# Antibody variants against ATG27

Target, autophagy-related protein 27 (ATG27): LKCANNRVLRKYHIDKHSAKKSVARDTPPSKTTEKWYVNPCEEHPADDIYDGCDKSDDICGIVMVDLPVFNKDPFVIKRIEATDMASFTATEESNALVLRYTGISWGQNMVAANIRYFCDKNSNEDEITSSIWANNDISIIIKGPSGCKK

Starting antibody Fv, numbered sequentially along its heavy (H:) and light (L:) chains: VH: QVQLVQSGAEVKKPGSSVKVSCKASGYTFTDYWMNWVRQAPGQGLEWIGQIWPGDSDTRYNAKFQGRVTITVDKSTTTAYMELSSLRSEDTAVYFCARLETEAYTDAFDIWGQGTTVTVSS VL: DIQMTQSPSSLSASVGDRVTITCKASQSIRSYLNWYQQKPGKAPKFLIYKASSLQSGVPDRFSGSGSGTDFTLTISSLQPEDFATYFCQQSYQYPYTFGQGTKLEIK

Predicted starting complex, target first:
């Protein structure tokens, strides 16, 4: 009951939502696809999640490369998973709920993730509107009901 | 310094009600779930329910739904658990327990001394 | 409800022995598993959270491990004060549930 027991998160509608997004990037001679799944409260997993993600993941990121000129099937080059074992903090910034995960393993590397939730009372669903890498850090922006106080 | 002190033992007849108190001190009462857990003689532990003292949000074990009421008095930093329609199988030691949430502990870190409730037929 | 099943129900051991107690969940609880010690006539005492994290002030002869459904509590060198009943408890979903207990007796 991670979110119900967190002093910050219990004030928000975050416990009822998950979000996913697939982003394609053209990186000749390849195409790169990033697939993101965010479910920090672990209570309402999406029914249809990406291959390679677990419904119980707090954060799952999959980076796939497609090399069509070599007639090869797409393959995974990076998999990022934040589970209940990752370090986790929740804080409030000016009208944003911020979740920070550290200690996320990818091979021998450590990855950090910053998830910013902005309230959108006009939406019934959380939407990932941004996913940006900076070195080993991923920054994800989500707009929707989860960022709204109860 | 953190302390939970419970009311004294009770002897009750079947069909009656009991209300157990739990006085909290040494911490910010409104920042932690207060829980109630019972233990029948020679038995394991059974979670009854919890309350968030800041807004009186309650969660109950479905087994006790309809028979249990958990309340708080913020001015005295005291939690209460009332169990109605008592039966002999309700004979147990009743504990209050704080849920520790700092550093993602999510465990019952401070317990009251227990209140023995005896329901004799 | 998530059932928590402990093994063994009781055991006897000598001072200095290594003791292992297991706890099985009826479904995955990931790492949301806590351990408590209870002596006769006393309230439970919190030992371990998140399967393997030791609470401050608990002797380091106590350790926990596991994730998913299978968990263990280990006492590496049993002391006379470790005579007690041990309970596991899950905090993954409502209702919170406890194992039936493992009574540790010292020979």
């Amino acid at each position: 009951l991670k979110c119900a027991n967190n002093r910050v998160l219990r004030k928000y509608h975050i416990d009822k939502h998950s979000a996913k997004k697939s982003v394609a990037r053209d990186t000749p001679p390849s195409k790169t696809t990033e697939k993101w799944y965010v479910n920090p409260c672990e209570e309402h997993p999406a029914d249809d999640i990406y291959d390679g993600c677990d419904k119980s993941d707090d954060i799952c990121g999959i980076v796939m490369v497609d090399l069509p000129v070599f007639n090869k099937d797409p393959f995974v080059i990076k998999r990022i998973e934040a589970t209940d074992m990752a370090s986790f903090t929740a804080t409030e910034e000016s009208n944003a709920l911020v979740l920070r995960y550290t200690g996320i393993s990818w091979g021998q590397n450590m990855v950090a993730a910053n998830i910013r939730y902005f309230c959108d009372k006009n939406s019934n669903e959380d939407e990932i509107t941004s996913s940006i890498w900076a070195n080993n850090d991923i920054s994800i922006i989500i707009k929707g009901p989860s960022g709204c106080k109860k | 310094q953190v302390q939970l002190v419970q009311s004294g033992a009770e002897v009750k007849k079947p069909g009656s009600s009991v209300k157990v108190s739990c006085k909290a001190s040494g911490y910010t009462f409104t920042d932690y779930w207060m829980n109630w857990v019972r233990q029948a003689p020679g038995q394991g532990l059974e979670w009854i329910g919890q309350i968030w003292p800041g807004d009186s949000d309650t969660r109950y074990n479905a087994k006790f739904q309809g028979r249990v009421t958990i309340t708080v008095d913020k001015s005295t930093t005291t939690a209460y658990m009332e169990l109605s329609s008592l039966r002999s199988e309700d004979t147990a030691v009743y504990f209050c327990a704080r849920l520790e949430t700092e550093a993602y502990t999510d465990a019952f870190d401070i317990w009251g001394q227990g209140t023995t409730v005896t329901v004799s037929s | 409800d998530i059932q928590m099943t402990q093994s063994p129900s009781s055991l006897s051991a000598s001072v200095g022995d290594r003791v292992t107690i297991t706890c099985k969940a009826s479904q995955s609880i990931r790492s949301y598993l806590n351990w408590y010690q209870q002596k006769p006539g006393k309230a439970p005492k919190f030992l371990i959270y998140k399967a393997s994290s030791l609470q401050s002030g608990v002797p380091d002869r106590f350790s926990g491990s596991g994730s998913g459904t299978d968990f263990t509590l280990t006492i590496s060198s049993l002391q006379p004060e470790d005579f007690a009943t041990y309970f596991c408890q899950q905090s993954y979903q409502y209702p919170y549930t406890f194992g039936q207990g493992t009574k540790l007796e010292i020979k």

All structures and effects on binding are a model's estimates, presumably reasonable but not measured.

## Trial 1: L:Q93N

L:Gln93 only grazes target Leu1. What does shortening it do?

Prediction: The mutation is tolerated, with no clear change, and the starting design remains the running best. L:Asn93 also just brushes Leu1, so amide length probably matters little here.

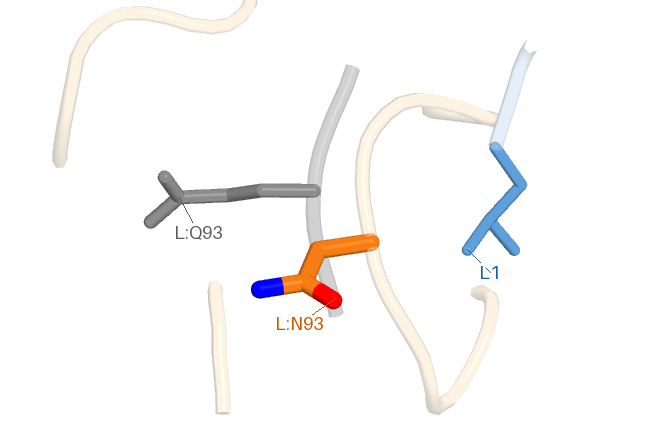
L:Q93N beside target Leu1, with the old side chain gray, the new one orange and the target blue. Here and below, any dashes link polar atoms that lie close in one sampled model; the text counts only contacts that most of the models share.

## Trial 2: H:T101V/L:S91Y

H:Thr101 rests against target Asn5 and hydrogen-bonds to Arg7, while L:Ser91 bonds backbone to backbone with target Leu1. How do less polar replacements fare?

Prediction: The modelled interaction gets stronger, making this the running best. H:Val101 lies against Asn5 and Arg7, and L:Tyr91 keeps the backbone bond. Nonpolar packing may suit position 101 better than a hydroxyl does, though either mutation could be responsible.

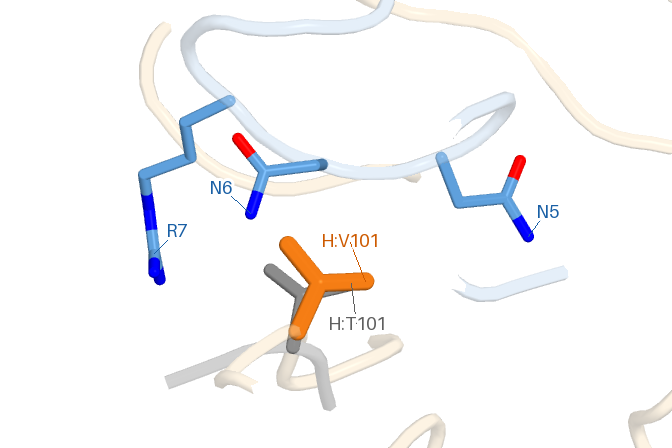
H:T101V with target Asn5, Asn6 and Arg7.

## Trial 3: H:V101T/L:R30H

H:Val101 touches target Asn5 and Arg7. L:Arg30 hydrogen-bonds to the target's Ser56 backbone and forms a salt bridge with Asp58. What happens with threonine and histidine?

Prediction: Predicted binding is much weaker, and no reliable pose emerges. Histidine, shorter and mostly neutral, probably cannot replace the salt bridge, but losing valine may contribute.

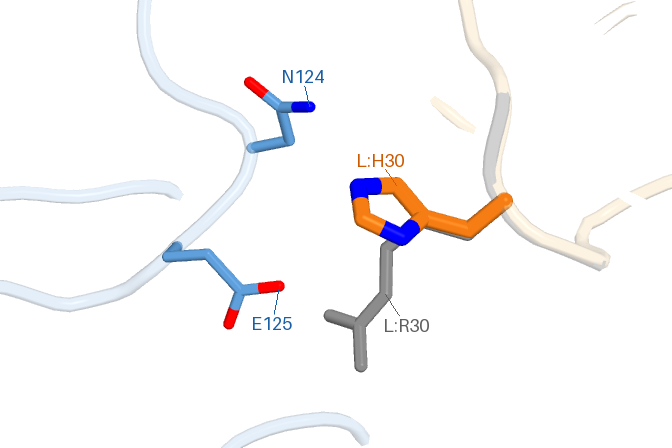
L:R30H with target Asn124 and Glu125, the old binder overlaid on the new pose.

## Trial 4: H:D55N/H:V101T

H:Asp55 forms a salt bridge with target Arg10, and H:Val101 meets target Asn5 and Arg7. What if one turns neutral and the other polar?

Prediction: The pair is predicted to be severely damaging, and the antibody's placement becomes uncertain. Lost attraction to Arg10 and poorer packing are both plausible causes.

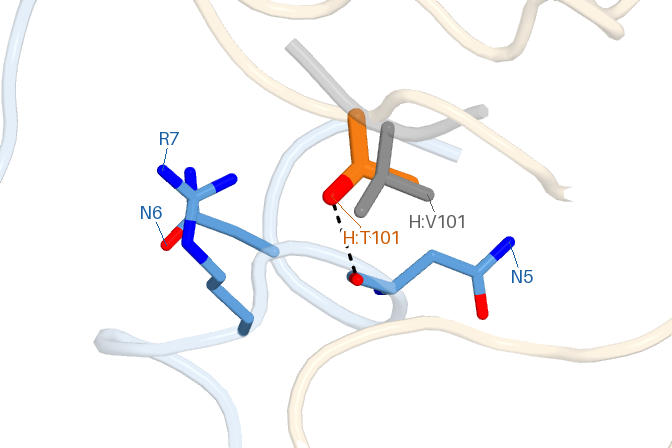
H:V101T with target Asn5, Asn6 and Arg7.

## Trial 5: H:D55W/H:A103S

H:Asp55 pairs with target Arg10, while H:Ala103 sits against target Phe88. How do a large ring and a small hydroxyl compare?

Prediction: This variant comes out far behind in the prediction, with no dependable contacts to inspect. Replacing Arg10's acidic partner with bulk may be costly, although serine's share is unknown.

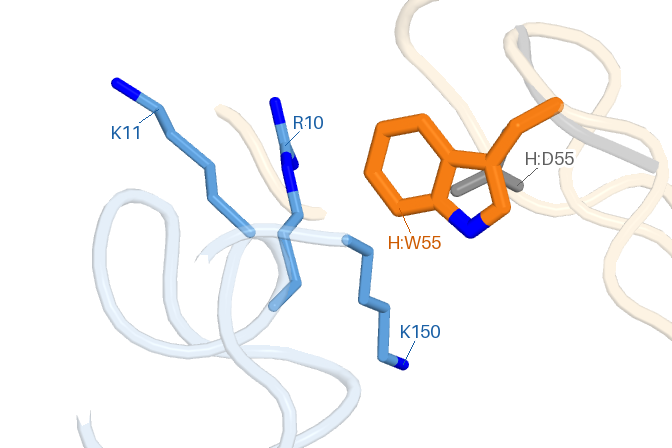
H:D55W with target Arg10, Lys11 and Lys150, the old binder overlaid on the new pose.

## Trial 6: H:W52Q/H:A103I

H:Trp52 lies against target Arg7 and Arg10, and H:Ala103 against target Phe88. What follows from shrinking one and enlarging the other?

Prediction: Predicted binding is about the same, so the running best stands. H:Gln52 keeps only Arg10, and H:Ile103 has no consistent partner. H:Tyr104 loses Phe88, but new contacts, including a hydrogen bond from H:Arg59 to target Asn5, may compensate.

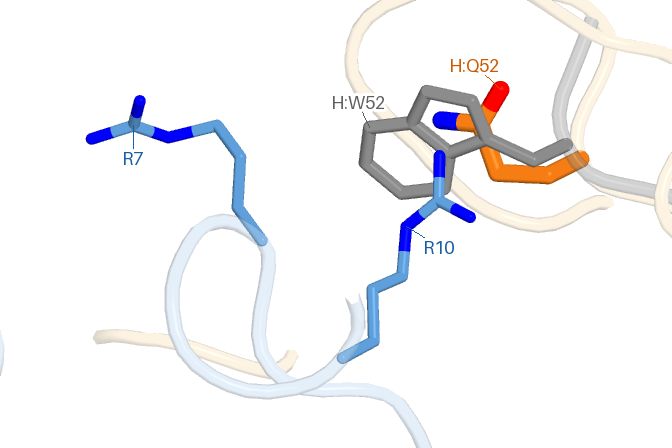
H:W52Q with target Arg7 and Arg10.

## Trial 7: H:R59Q/H:V101T

H:Arg59 hydrogen-bonds to the target's Ala4 backbone, and H:Val101 contacts target Asn5 and Arg7. What do two neutral, polar replacements do?

Prediction: The modelled interaction gets much weaker, and the pose is unreliable. Glutamine may not reach Ala4. Every return to H:Thr101 so far fares badly, which points toward valine, but none tests it alone.

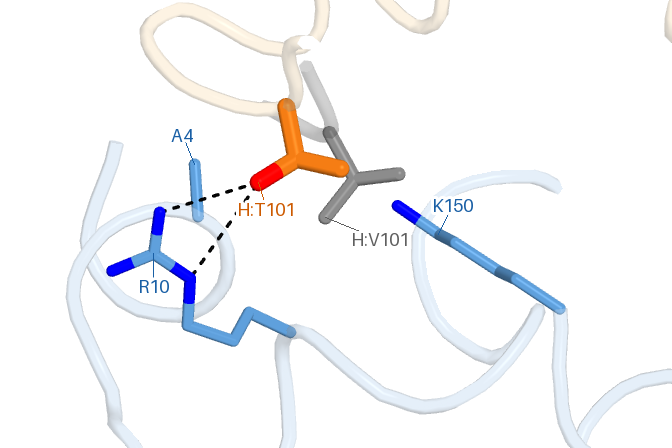
H:V101T with target Ala4, Arg10 and Lys150, the old binder overlaid on the new pose.

## Trial 8: H:A103G/L:Q93S

H:Ala103 contacts target Phe88, and L:Gln93 skims target Leu1. What does trimming both do?

Prediction: The variant comes out slightly ahead in the prediction and becomes the running best. H:Gly103 hardly reaches Phe88, and L:Ser93 still skims Leu1. The contacts do not explain the small gain.

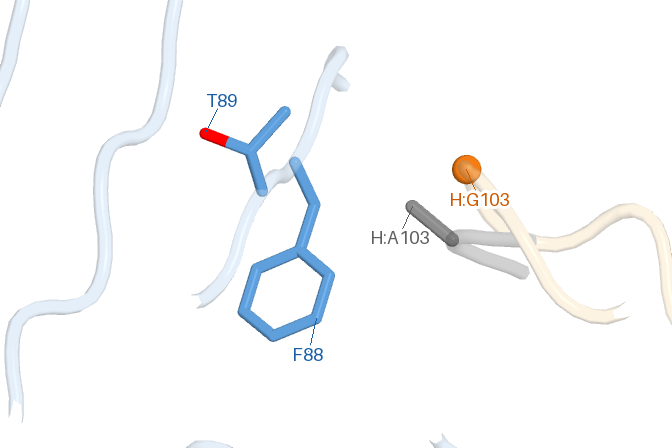
H:A103G with target Phe88 and Thr89.

## Trial 9: L:R30Q/L:S93Q

L:Arg30 now forms salt bridges with target Glu42 and Asp84 and bonds to the Ser56 backbone. L:Ser93 brushes target Leu1. How does glutamine fare at both positions?

Prediction: Predicted binding is weaker. The pose changes, with L:Gln30 against target Asn124 and L:Gln93 grazing target Lys121. Since earlier running bests carry L:Gln93, the likelier cause is losing positive charge beside the target's acidic patch.

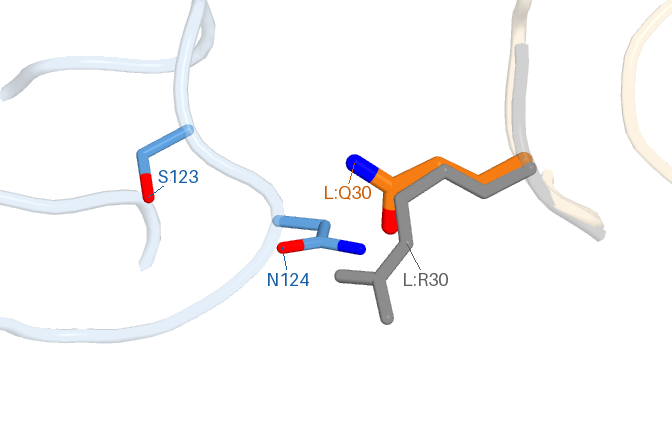
L:R30Q with target Ser123 and Asn124, the old binder overlaid on the new pose.

## Trial 10: H:W33S/H:D106H

H:Trp33 presses against target Asn5 and bonds to its backbone, while H:Asp106 also hydrogen-bonds to Asn5. What do serine and histidine bring?

Prediction: Together they are predicted to be highly damaging. H:Ser33 scarcely reaches Asn5, H:His106 meets target Leu1 and Asn5, and L:Arg30 loses target Asp84. Removing the tryptophan ring plausibly leaves Asn5 poorly supported, though histidine may share the cost.

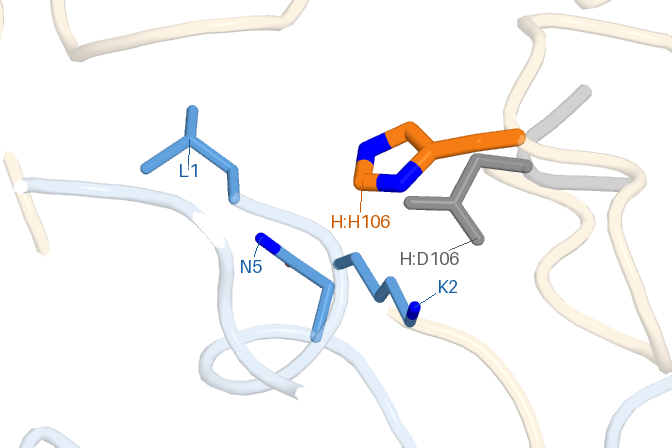
H:D106H with target Leu1, Lys2 and Asn5.

## Trial 11: H:D31E/H:D106V

H:Asp31 grazes target Arg7, and H:Asp106 hydrogen-bonds to target Asn5. What if the first lengthens and the second turns nonpolar?

Prediction: The pair is predicted to be advantageous and gives a new running best. H:Glu31 remains peripheral, H:Val106 rests on target Lys2, and H:Tyr104 gains target Asp58. Salt bridges from H:Glu102 to target Arg7 and L:Arg30 to target Asp84 disappear. The added packing may outweigh these losses, but neither mutation is isolated.

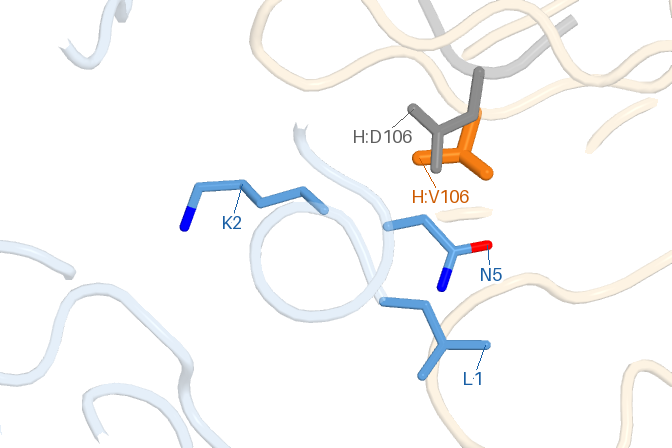
H:D106V with target Leu1, Lys2 and Asn5.

## Trial 12: H:W52D/H:G103M

H:Trp52 lies against target Arg7 and Arg10, while H:Gly103 skims target Lys2 and Phe88. How do an acid and a long nonpolar side chain compare?

Prediction: The variant falls far behind in the prediction, without a trustworthy pose. Glutamine and isoleucine are tolerated together here, so aspartate may be too short to pack despite its complementary charge, or methionine may fit poorly.

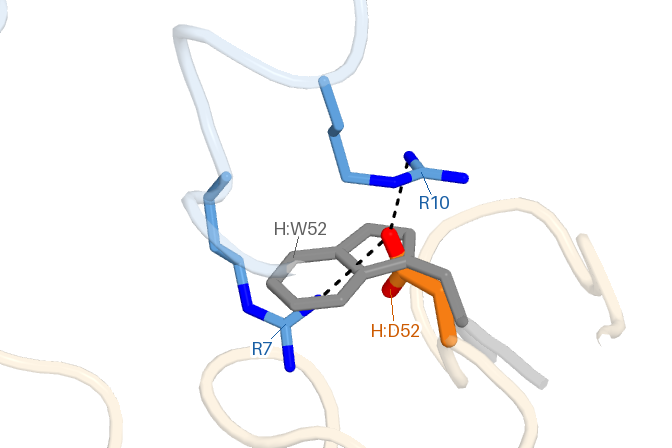
H:W52D with target Arg7 and Arg10.

## Trial 13: H:D57E/H:L99Q

H:Asp57 forms a salt bridge with target Arg10, and H:Leu99 touches target Asn5. What happens with a longer acid and a polar amide?

Prediction: Predicted binding is far weaker, and the new contacts are uncertain. The salt bridge may depend on side-chain length, or position 99 may need to stay nonpolar.

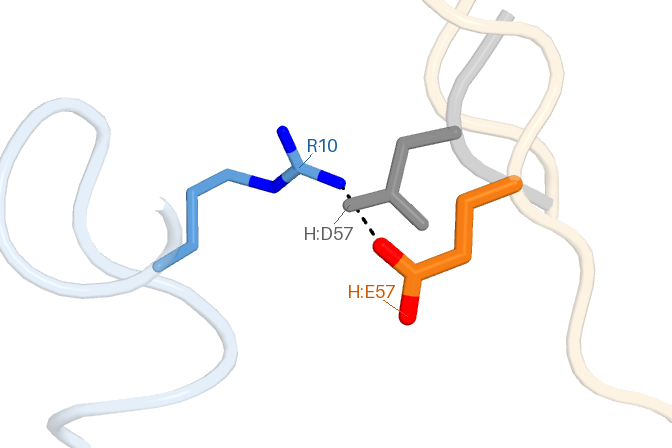
H:D57E with target Arg10.

## Trial 14: H:D57Y/L:Y32F

H:Asp57 pairs with target Arg10, and L:Tyr32 rests on target Glu42. What if the first becomes aromatic and the second sheds its hydroxyl?

Prediction: The modelled interaction gets much weaker. H:Tyr57 only brushes Arg10, L:Phe32 shifts to target Asp84, and contacts with target Ala4 and Lys2 are lost, although L:Arg30 regains Asp84. The missing Arg10 salt bridge is a likely cause, perhaps alongside the missing hydroxyl.

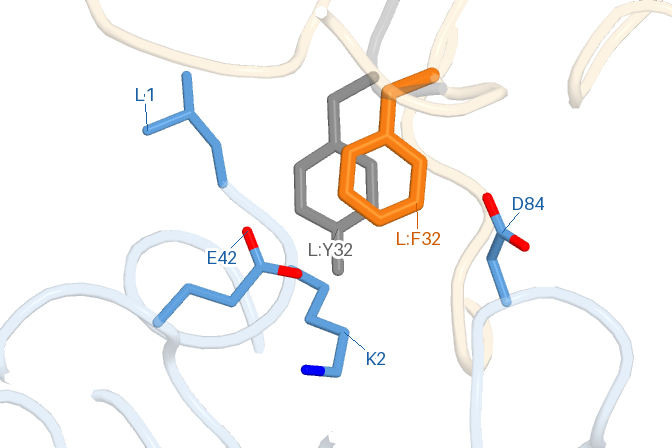
L:Y32F with target Leu1, Lys2, Glu42 and Asp84.

## The final design and the target's preferences

The overall best, from trial 11, comes out far ahead of the start in the prediction. It carries H:D31E/H:T101V/H:A103G/H:D106V/L:S91Y/L:Q93S.

Final sequence: VH: QVQLVQSGAEVKKPGSSVKVSCKASGYTFTEYWMNWVRQAPGQGLEWIGQIWPGDSDTRYNAKFQGRVTITVDKSTTTAYMELSSLRSEDTAVYFCARLEVEGYTVAFDIWGQGTTVTVSS VL: DIQMTQSPSSLSASVGDRVTITCKASQSIRSYLNWYQQKPGKAPKFLIYKASSLQSGVPDRFSGSGSGTDFTLTISSLQPEDFATYFCQQYYSYPYTFGQGTKLEIK

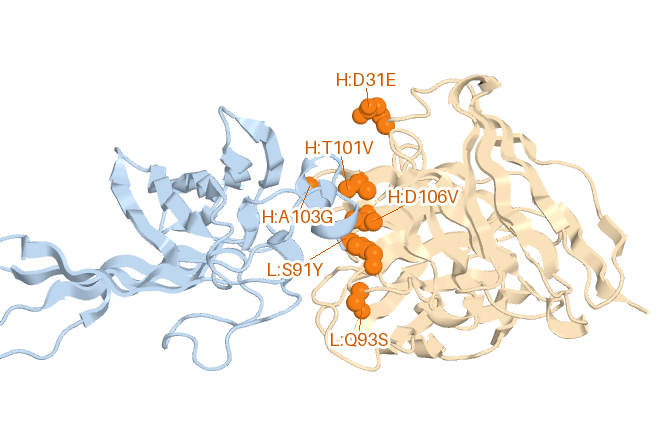
The final complex, with the target pale blue, the binder pale orange and side chains differing from the start as orange spheres.

The predictions favor matching charges at two sites: H:Asp55 and H:Asp57 against target Arg10, and L:Arg30 against target Glu42 and Asp58. They also favor aromatic and nonpolar packing around the target's N-terminal residues, from H:Trp33, H:Trp52, H:Leu99, H:Val101 and H:Val106. Light-chain tyrosines 91, 92, 94 and 96 hold target Leu1, the first two through their backbones, while H:Tyr104 spans target Lys2, Asp58 and Phe88.

Positions L:93 and H:103 allow some variety, with a slight predicted edge for serine and glycine together. Most evidence comes from paired mutations, but it argues against removing the charges at H:55, H:57 or L:30, putting small polar residues at H:33 or H:52, or making H:99 or H:101 polar.